The target was a bacterial cysteine-rich CPCC domain-containing protein.

Target sequence: MPLHQCPCCDYFSLPTRGEYDICNVCFWEDNGIDVDEPDEYSGPNHMTLREGRQNFLQVGACHPNSVKHVMHVDDRLWLRYRGRTLKT

Starting nanobody (VHH), numbered sequentially along the chain: QVQLQESGGGLVQAGGSLRLSCKASGIKVSDYYMTWYRQAPGKERELVALISKHGKTRTVDSVKGRFTISRDNVQNTVYLEMNNLKPEDTAVYYCNAERIGSDDDYWGQGTQVTVSS

The two are predicted to dock like this:
């Protein structure tokens, strides 16, 4: 089954979009918000996508408290990745 | 006062099965990420399985297909069904409740699982 791109970390890690699946890479819980809505509040994650993406860049997880849950960087190399930019 | 109490551990032969229970009081398990961890002697505690508030589950690769986490919101209890047990599964198993973005981080006392060859 093809994987879908996580809105938080840009790795193709989700089995579907918008079904509250937890990203194996960054621990983002996907309620369907994507990069075209970066300032919408994500209830499951208690932050906006912009905040989650910045956290991932800084600490490797959608939230500092989630670092213990994330995929090891060496394991991420096996996943497809395509960097994206947020709307301003 | 929050309390998590694990039960269901014991001694089992390799290939056998056990079901662990984590009964919670003082919190609703449906409001938390509920996680099973395990710790073998001399090793660091490691995540085994997690269930989200929305019922999505995650298991580590070493137990994938063998262990299943589930939740009963009426009984306020989380379970870990362990099948095809191996000696390397021998550990103290701990139940944990946490919320992302808060300091809530509750632990049970642990239950011993011993798998003989």
């Amino acid at each position: 089954m093809p994987l879908h791109q996580c809105p938080c970390c840009d790795y193709f890690s989700l089995p579907t979009r918008g079904e509250y699946d937890i990203c194996n890479v960054c621990f983002w819980e996907d309620n369907g918000i994507d990069v075209d809505e970066p300032d919408e509040y994500s209830g499951p994650n208690h932050m906006t996508l912009r905040e989650g993406r910045q956290n991932f860049l800084q600490v490797g997880a959608c939230h500092p408290n989630s670092v213990k849950h994330v995929m090891h960087v060496d394991d991420r190399l096996w996943l497809r990745y395509r960097g994206r930019t947020l709307k301003t | 006062q929050v309390q998590l109490q694990e039960s269901g551990g014991g001694l089992v032969q390799a290939g056998g099965s056990l079901r662990l229970s984590c009964k919670a009081s003082g919190i609703k398990v449906s409001d938390y990420y509920m996680t099973w961890y395990r710790q073998a002697p001399g090793k660091e505690r490691e995540l085994v399985a997690l269930i989200s508030k929305h019922g999505k589950t995650r298991t580590v690769d070493s137990v994938k297909g063998r262990f299943t986490i589930s939740r009963d919101n009426v009984q306020n209890t989380v379970y870990l069904e362990m099948n095809n047990l191996k000696p390397e599964d021998t550990a103290v198993y701990y139940c944990n409740a946490e919320r992302i973005g808060s300091d809530d981080d509750y632990w049970g006392q642990g239950t011993q699982v011993t798998v003989s060859s």

All structures and binding effects described here were predicted by computation, and none was measured in a laboratory.

## Round 1: G55L

The replacement G55L, in the nanobody's CDR2 loop, was computed to be favorable, and the variant became the working design. Neither glycine nor leucine made a lasting contact with the target, so the contacts did not explain the gain.

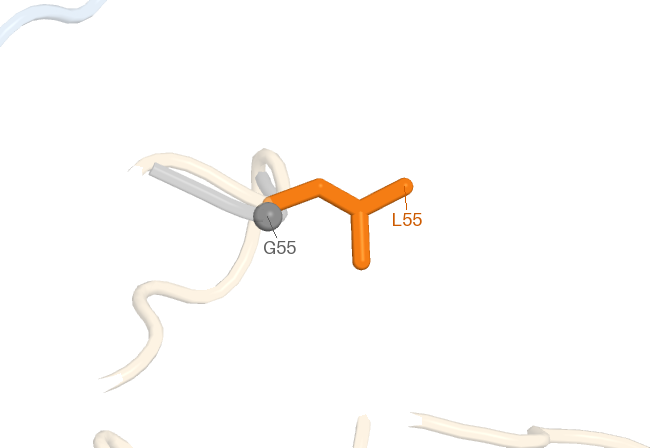
G55L, with no target residue near enough to draw; close-ups show the old side chain in gray, the new one in orange and target residues in blue. Each close-up shows one of several predicted models, with close polar atoms joined by dashes; the description keeps to bonds found in a majority of the models.

## Round 2: L50F

With L50F in CDR2, the nanobody was expected to be a weaker binder, and L50 stayed. Leucine had rested against target F27. Phenylalanine kept that contact and reached target I22, as did binder Y33. However, binder R58 lost its contact with F27 and its hydrogen bond to the backbone of target H69, suggesting that the larger ring crowded a useful neighbor.

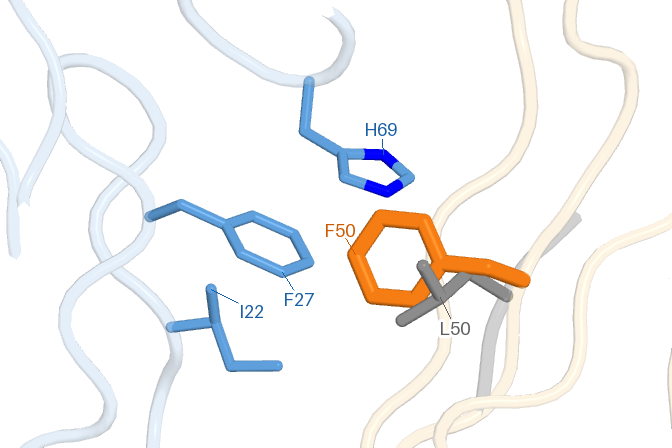
L50F with target I22, F27 and H69.

## Round 3: I100Y/S102T

The CDR3 pair I100Y/S102T was computed to be unfavorable and was dropped. I100 had lain against target F27 and H63, whereas tyrosine met F27, N45 and H46. S102 had made a backbone hydrogen bond to target N65, but threonine held no steady contact. Binder R58 gained a bond to the backbone of target N24, while binder K53 lost one to H46. The bulky tyrosine may have shifted the loop, though neither replacement was tested alone.

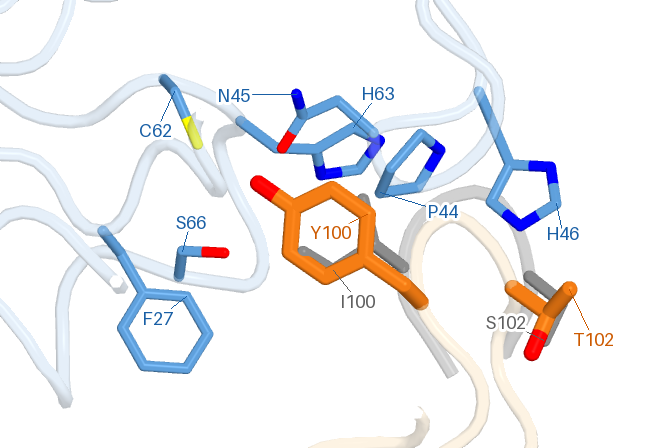
I100Y/S102T with nearby target residues, including F27, N45, H46 and H63.

## Round 4: Y33I/L50A

Y33I/L50A, spanning CDR1 and CDR2, gave a variant expected to be a much weaker binder, and it was discarded. Both original side chains had pressed on target F27, and Y33 had also hydrogen-bonded to target E29. The variant could not be placed confidently on the target. Shrinking both residues plausibly left F27 poorly covered, and isoleucine had no hydroxyl to offer E29.

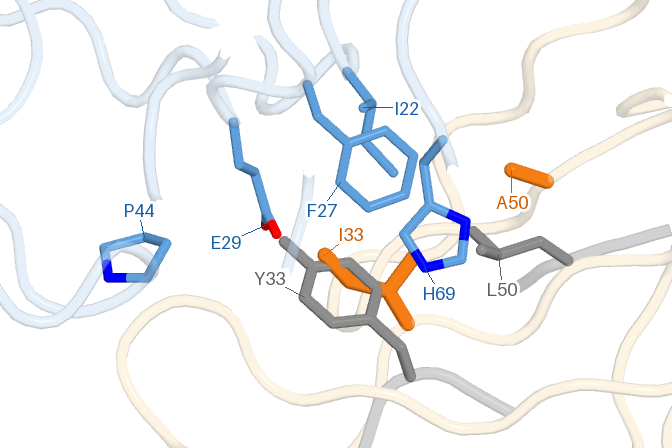
Y33I/L50A with target I22, F27, E29, P44 and H69.

## Round 5: Y33V

On its own, Y33V was computed to be strongly unfavorable, so tyrosine remained. Again no reliable binding arrangement emerged, showing that a change at position 33 was enough to upset the prediction. Tyrosine had supplied both a ring for target F27 and a hydrogen bond donor for target E29, and the short, nonpolar valine could probably replace neither.

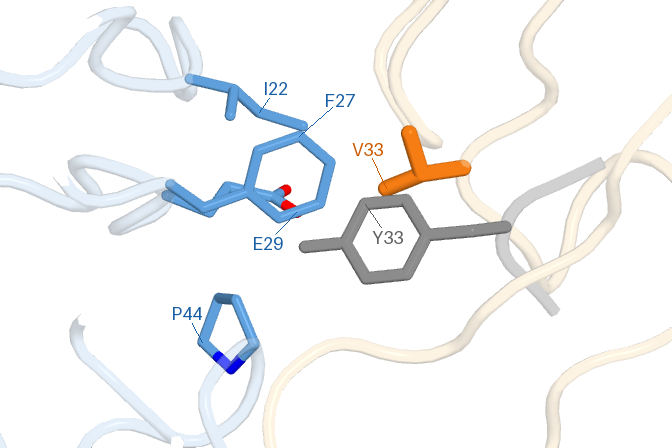
Y33V with target I22, F27, E29 and P44.

## Round 6: I100T/S102T

The variant carrying I100T/S102T was expected to be a stronger binder and became the working design. Position 100 traded target F27 and H63 for N45. T102 kept serine's backbone hydrogen bond to target N65 and added contact with H46. Binder Y33 also reached target I22, although binder K53 lost its bond to H46.

This variant differed from that of round 3 only at position 100, so threonine suited the site better than tyrosine, perhaps by letting the loop settle against polar N45 and H46. The gain over the previous working design still belonged to the pair.

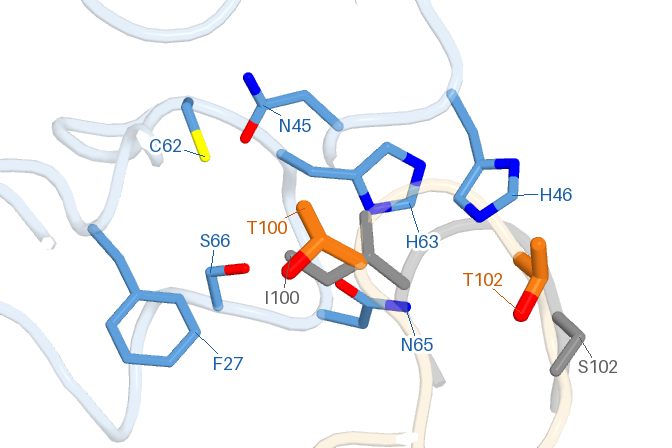
I100T/S102T with nearby target residues, including F27, N45, H46, H63 and N65.

## Round 7: G101P

G101P, between the two new threonines, was computed to be highly unfavorable and was not kept. Glycine had only grazed target N45, H46, M47, H63 and N65, yet the proline variant had no dependable modelled position on the target. Glycine fits tight spaces and allows backbone angles that proline forbids, and either property may have mattered here.

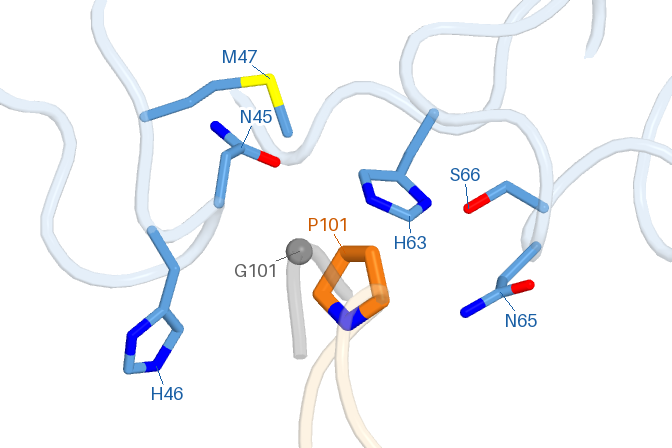
G101P with target N45, H46, M47, H63, N65 and S66.

## Round 8: Y33R

A weaker binder was expected from Y33R, and the working design kept Y33. Arginine still touched target F27 and formed a salt bridge with E29, while binder T100 gained a backbone bond to target H46. But the contact with target I22 disappeared, as did the hydrogen bond from binder H54 to E29. Arginine's reach and polarity may explain why it fared better than valine had, though the charge pair apparently did not repay these losses.

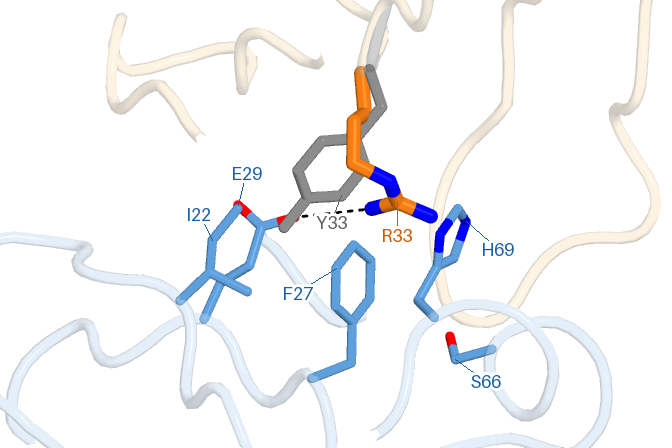
Y33R with target I22, F27, E29, S66 and H69.

## Round 9: H54N/E98N

Together, H54N and E98N were computed to be very unfavorable, and both were rejected. In CDR2, H54 had leaned on target Y20 and hydrogen-bonded to E29. In CDR3, E98 had formed a salt bridge with target K68 and a hydrogen bond to H69. No trustworthy complex was obtained for the variant. Asparagine lacks both histidine's ring and glutamate's charge, so either loss could have been responsible.

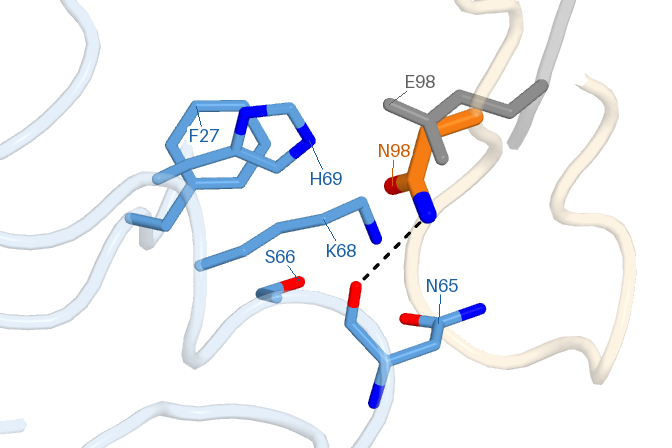
E98N, one of the two replacements, with target F27, N65, S66, K68 and H69.

## Round 10: R58Q

R58Q in CDR2 was expected to make the nanobody a far weaker binder, so arginine stayed. R58 had hydrogen-bonded to target N24 and the backbone of H69 while lying against F27. Glutamine retained only the bond to N24. Arginine's length and broad guanidinium group seemed necessary to engage all three at once.

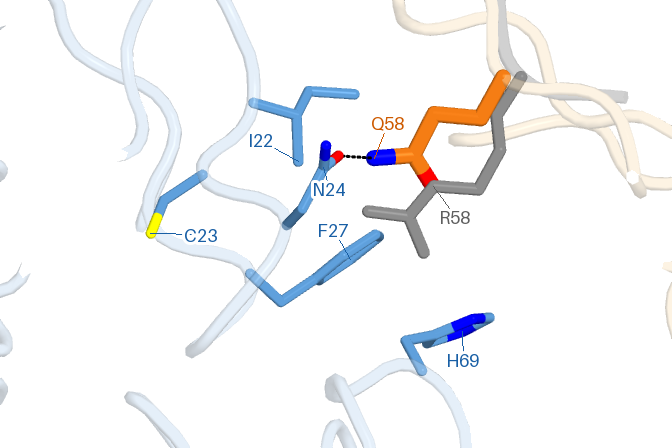
R58Q with target I22, C23, N24, F27 and H69.

## Round 11: R99G/G101P

The CDR3 combination R99G/G101P was computed to be strongly unfavorable and was set aside. R99 had brushed target H46 and N65, while glycine made no stable contact. P101 now met target H46 and H63 and formed a backbone bond to N65. Binder T100 moved from target N45 to H46, and binder D105 paired with target K68, but T102 lost both H46 and N65. As in round 7, proline may have distorted the loop, and the neighboring glycine did not rescue it.

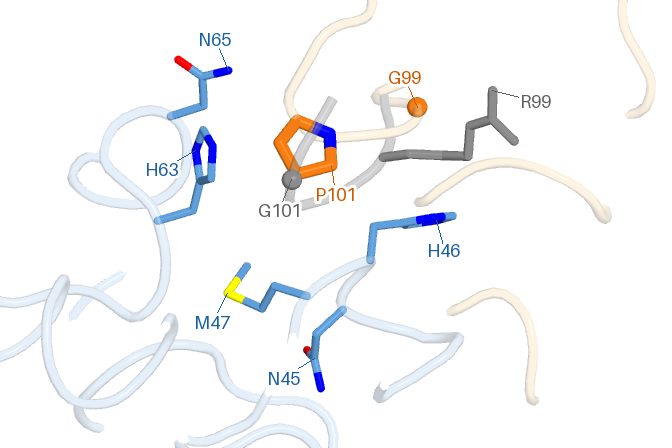
R99G/G101P with target N45, H46, M47, H63 and N65.

## Round 12: K56R

The conservative CDR2 replacement K56R was computed to be unfavorable, leaving lysine in place. Both residues contacted target D21 and formed a salt bridge with it. Arginine added a hydrogen bond to the backbone of target E19 but gave up lysine's contact with Y20. Charge alone was therefore not enough, and lysine's slimmer chain may have fitted better along this target strand.

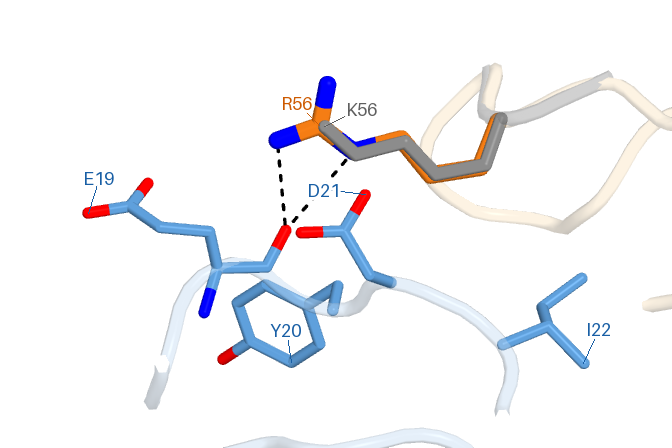
K56R with target E19, Y20, D21 and I22.

## Round 13: R99Q

R99Q yielded what was expected to be a stronger binder, and it joined the working design. Where arginine had only skimmed target H46 and N65, glutamine sat against H46 and hydrogen-bonded to it. Binder T100 also gained a backbone bond to H46. A shorter, neutral amide appeared to be a better partner for this histidine.

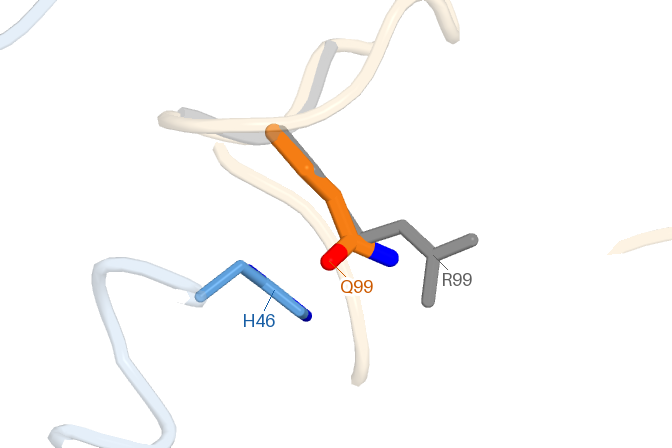
R99Q with target H46.

## Round 14: Q99T

Changing the same position again, Q99T, was computed to be unfavorable, and glutamine was retained. Threonine lost the close contact and hydrogen bond with target H46, only grazing it, P44 and N65. Binder S52 and T100 picked up target I22 and H63, respectively, but binder R58 lost its bond to target N24. Threonine was probably too short to take over glutamine's role.

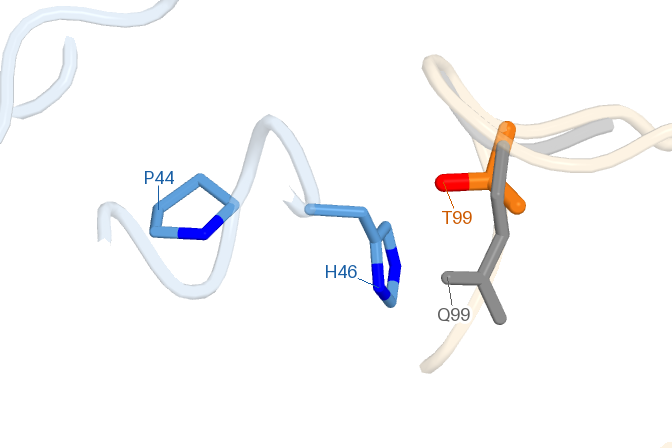
Q99T with target P44 and H46.

## Round 15: S52T/H54G

With S52T/H54G in CDR2, the nanobody was expected to be a much weaker binder, and neither replacement was kept. S52 had made only glancing contact with target I22 and E29, whereas H54 had engaged Y20 and E29 directly. The variant's placement was too uncertain to interpret. Losing the histidine was a plausible cause, as in round 9, but both rounds also changed a second residue.

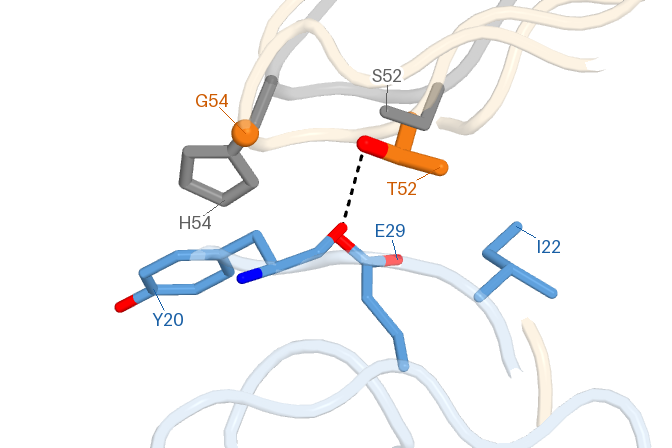
S52T/H54G with target Y20, I22 and E29.

## Round 16: K53P

K53P in CDR2 was computed to be favorable and entered the working design. Lysine had been at the fringe of target G43, P44 and H46, and proline only brushed E29. Elsewhere, binder K56 gained contact with target I22, and binder Q99 exchanged its hydrogen bond to target H46 for a backbone bond to N65. With so little direct contact, proline may have helped by stiffening CDR2 in a suitable shape.

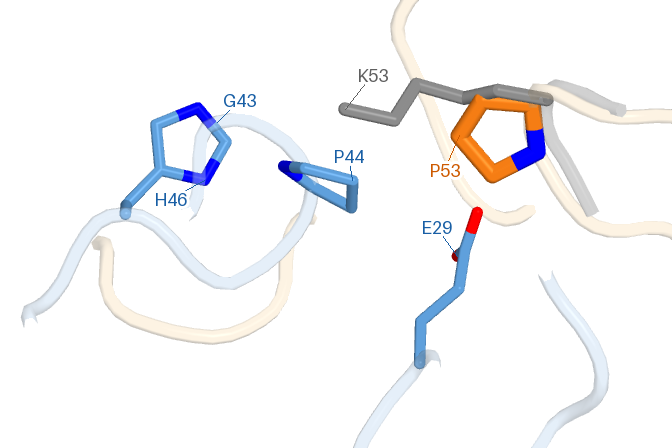
K53P with target E29, G43, P44 and H46.

## Round 17: T100L

A far weaker binder was expected from T100L, so threonine stayed. Leucine kept the contact with target N45 and reached F27, but lacked threonine's backbone bond to H46. Binder H54 gained target P44, while binder R58, Q99 and T102 lost links to target N24, N65 and H46, respectively. The larger hydrophobic side chain seemed to reach F27 at the expense of the surrounding polar contacts.

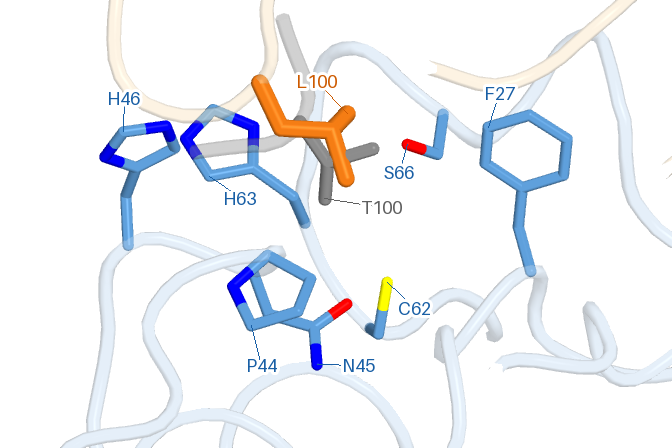
T100L with nearby target residues, including F27, N45 and H46.

## Round 18: T100P

T100P was computed to be highly unfavorable and was not adopted. Proline touched target F27 but lost both N45 and the backbone bond to H46, and binder Q99 lost its backbone bond to target N65. Lacking a hydroxyl and a backbone NH, and restricting the chain, proline probably could not support the loop arrangement that threonine allowed.

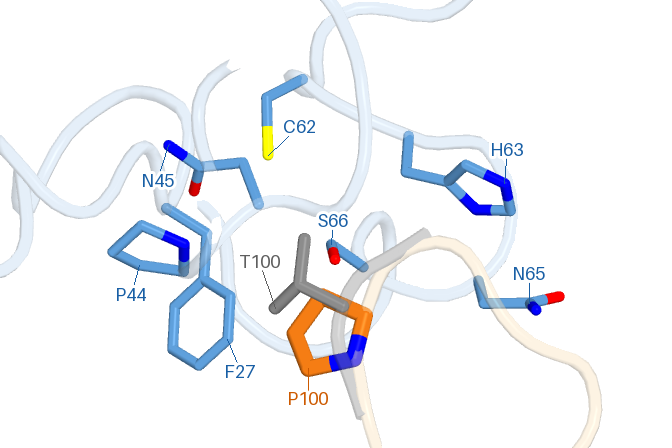
T100P with nearby target residues, including F27, N45 and N65.

## The final design and the target's preferences

The best design, reached in round 16, carried K53P/G55L/R99Q/I100T/S102T. It had a confidently modelled interface and was expected to be a much stronger binder than the starting nanobody.

Final sequence: QVQLQESGGGLVQAGGSLRLSCKASGIKVSDYYMTWYRQAPGKERELVALISPHLKTRTVDSVKGRFTISRDNVQNTVYLEMNNLKPEDTAVYYCNAEQTGTDDDYWGQGTQVTVSS

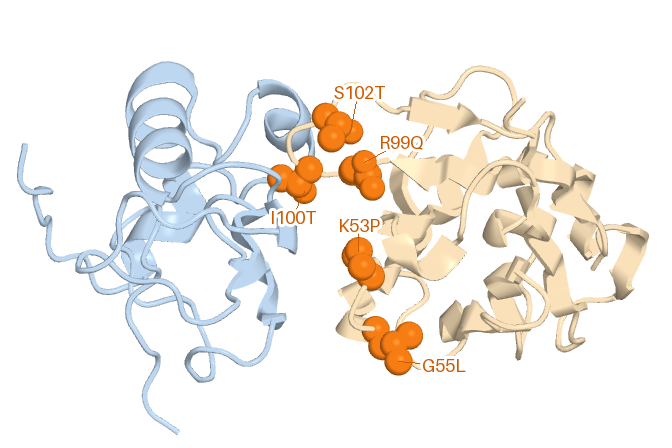
The final complex, with the target in pale blue, the binder in pale orange and the side chains that differ from the start as orange spheres.

The predictions favored surrounding target F27 with three binder side chains: a tyrosine at 33 that also reached target I22 and E29, a moderately sized leucine at 50, and a long arginine at 58 that bonded to target N24 and the backbones of C23 and H69. On either side, binder K56 and E98 supplied charges complementary to target D21 and K68, while binder H54 linked target Y20 and E29. H54 and E98 were replaced only in pairs, so their individual importance remained uncertain.

Against target N45, H46 and N65, the predictions favored a neutral, largely polar CDR3 stretch, with glutamine at 99, threonines at 100 and 102, and glycine at 101. Proline at 53 and leucine at 55 were favored despite little or no direct contact. They argued against replacing Y33, enlarging L50, shortening R58 or Q99, exchanging K56 for arginine, placing bulky residues at 100, and putting proline at 100 or 101.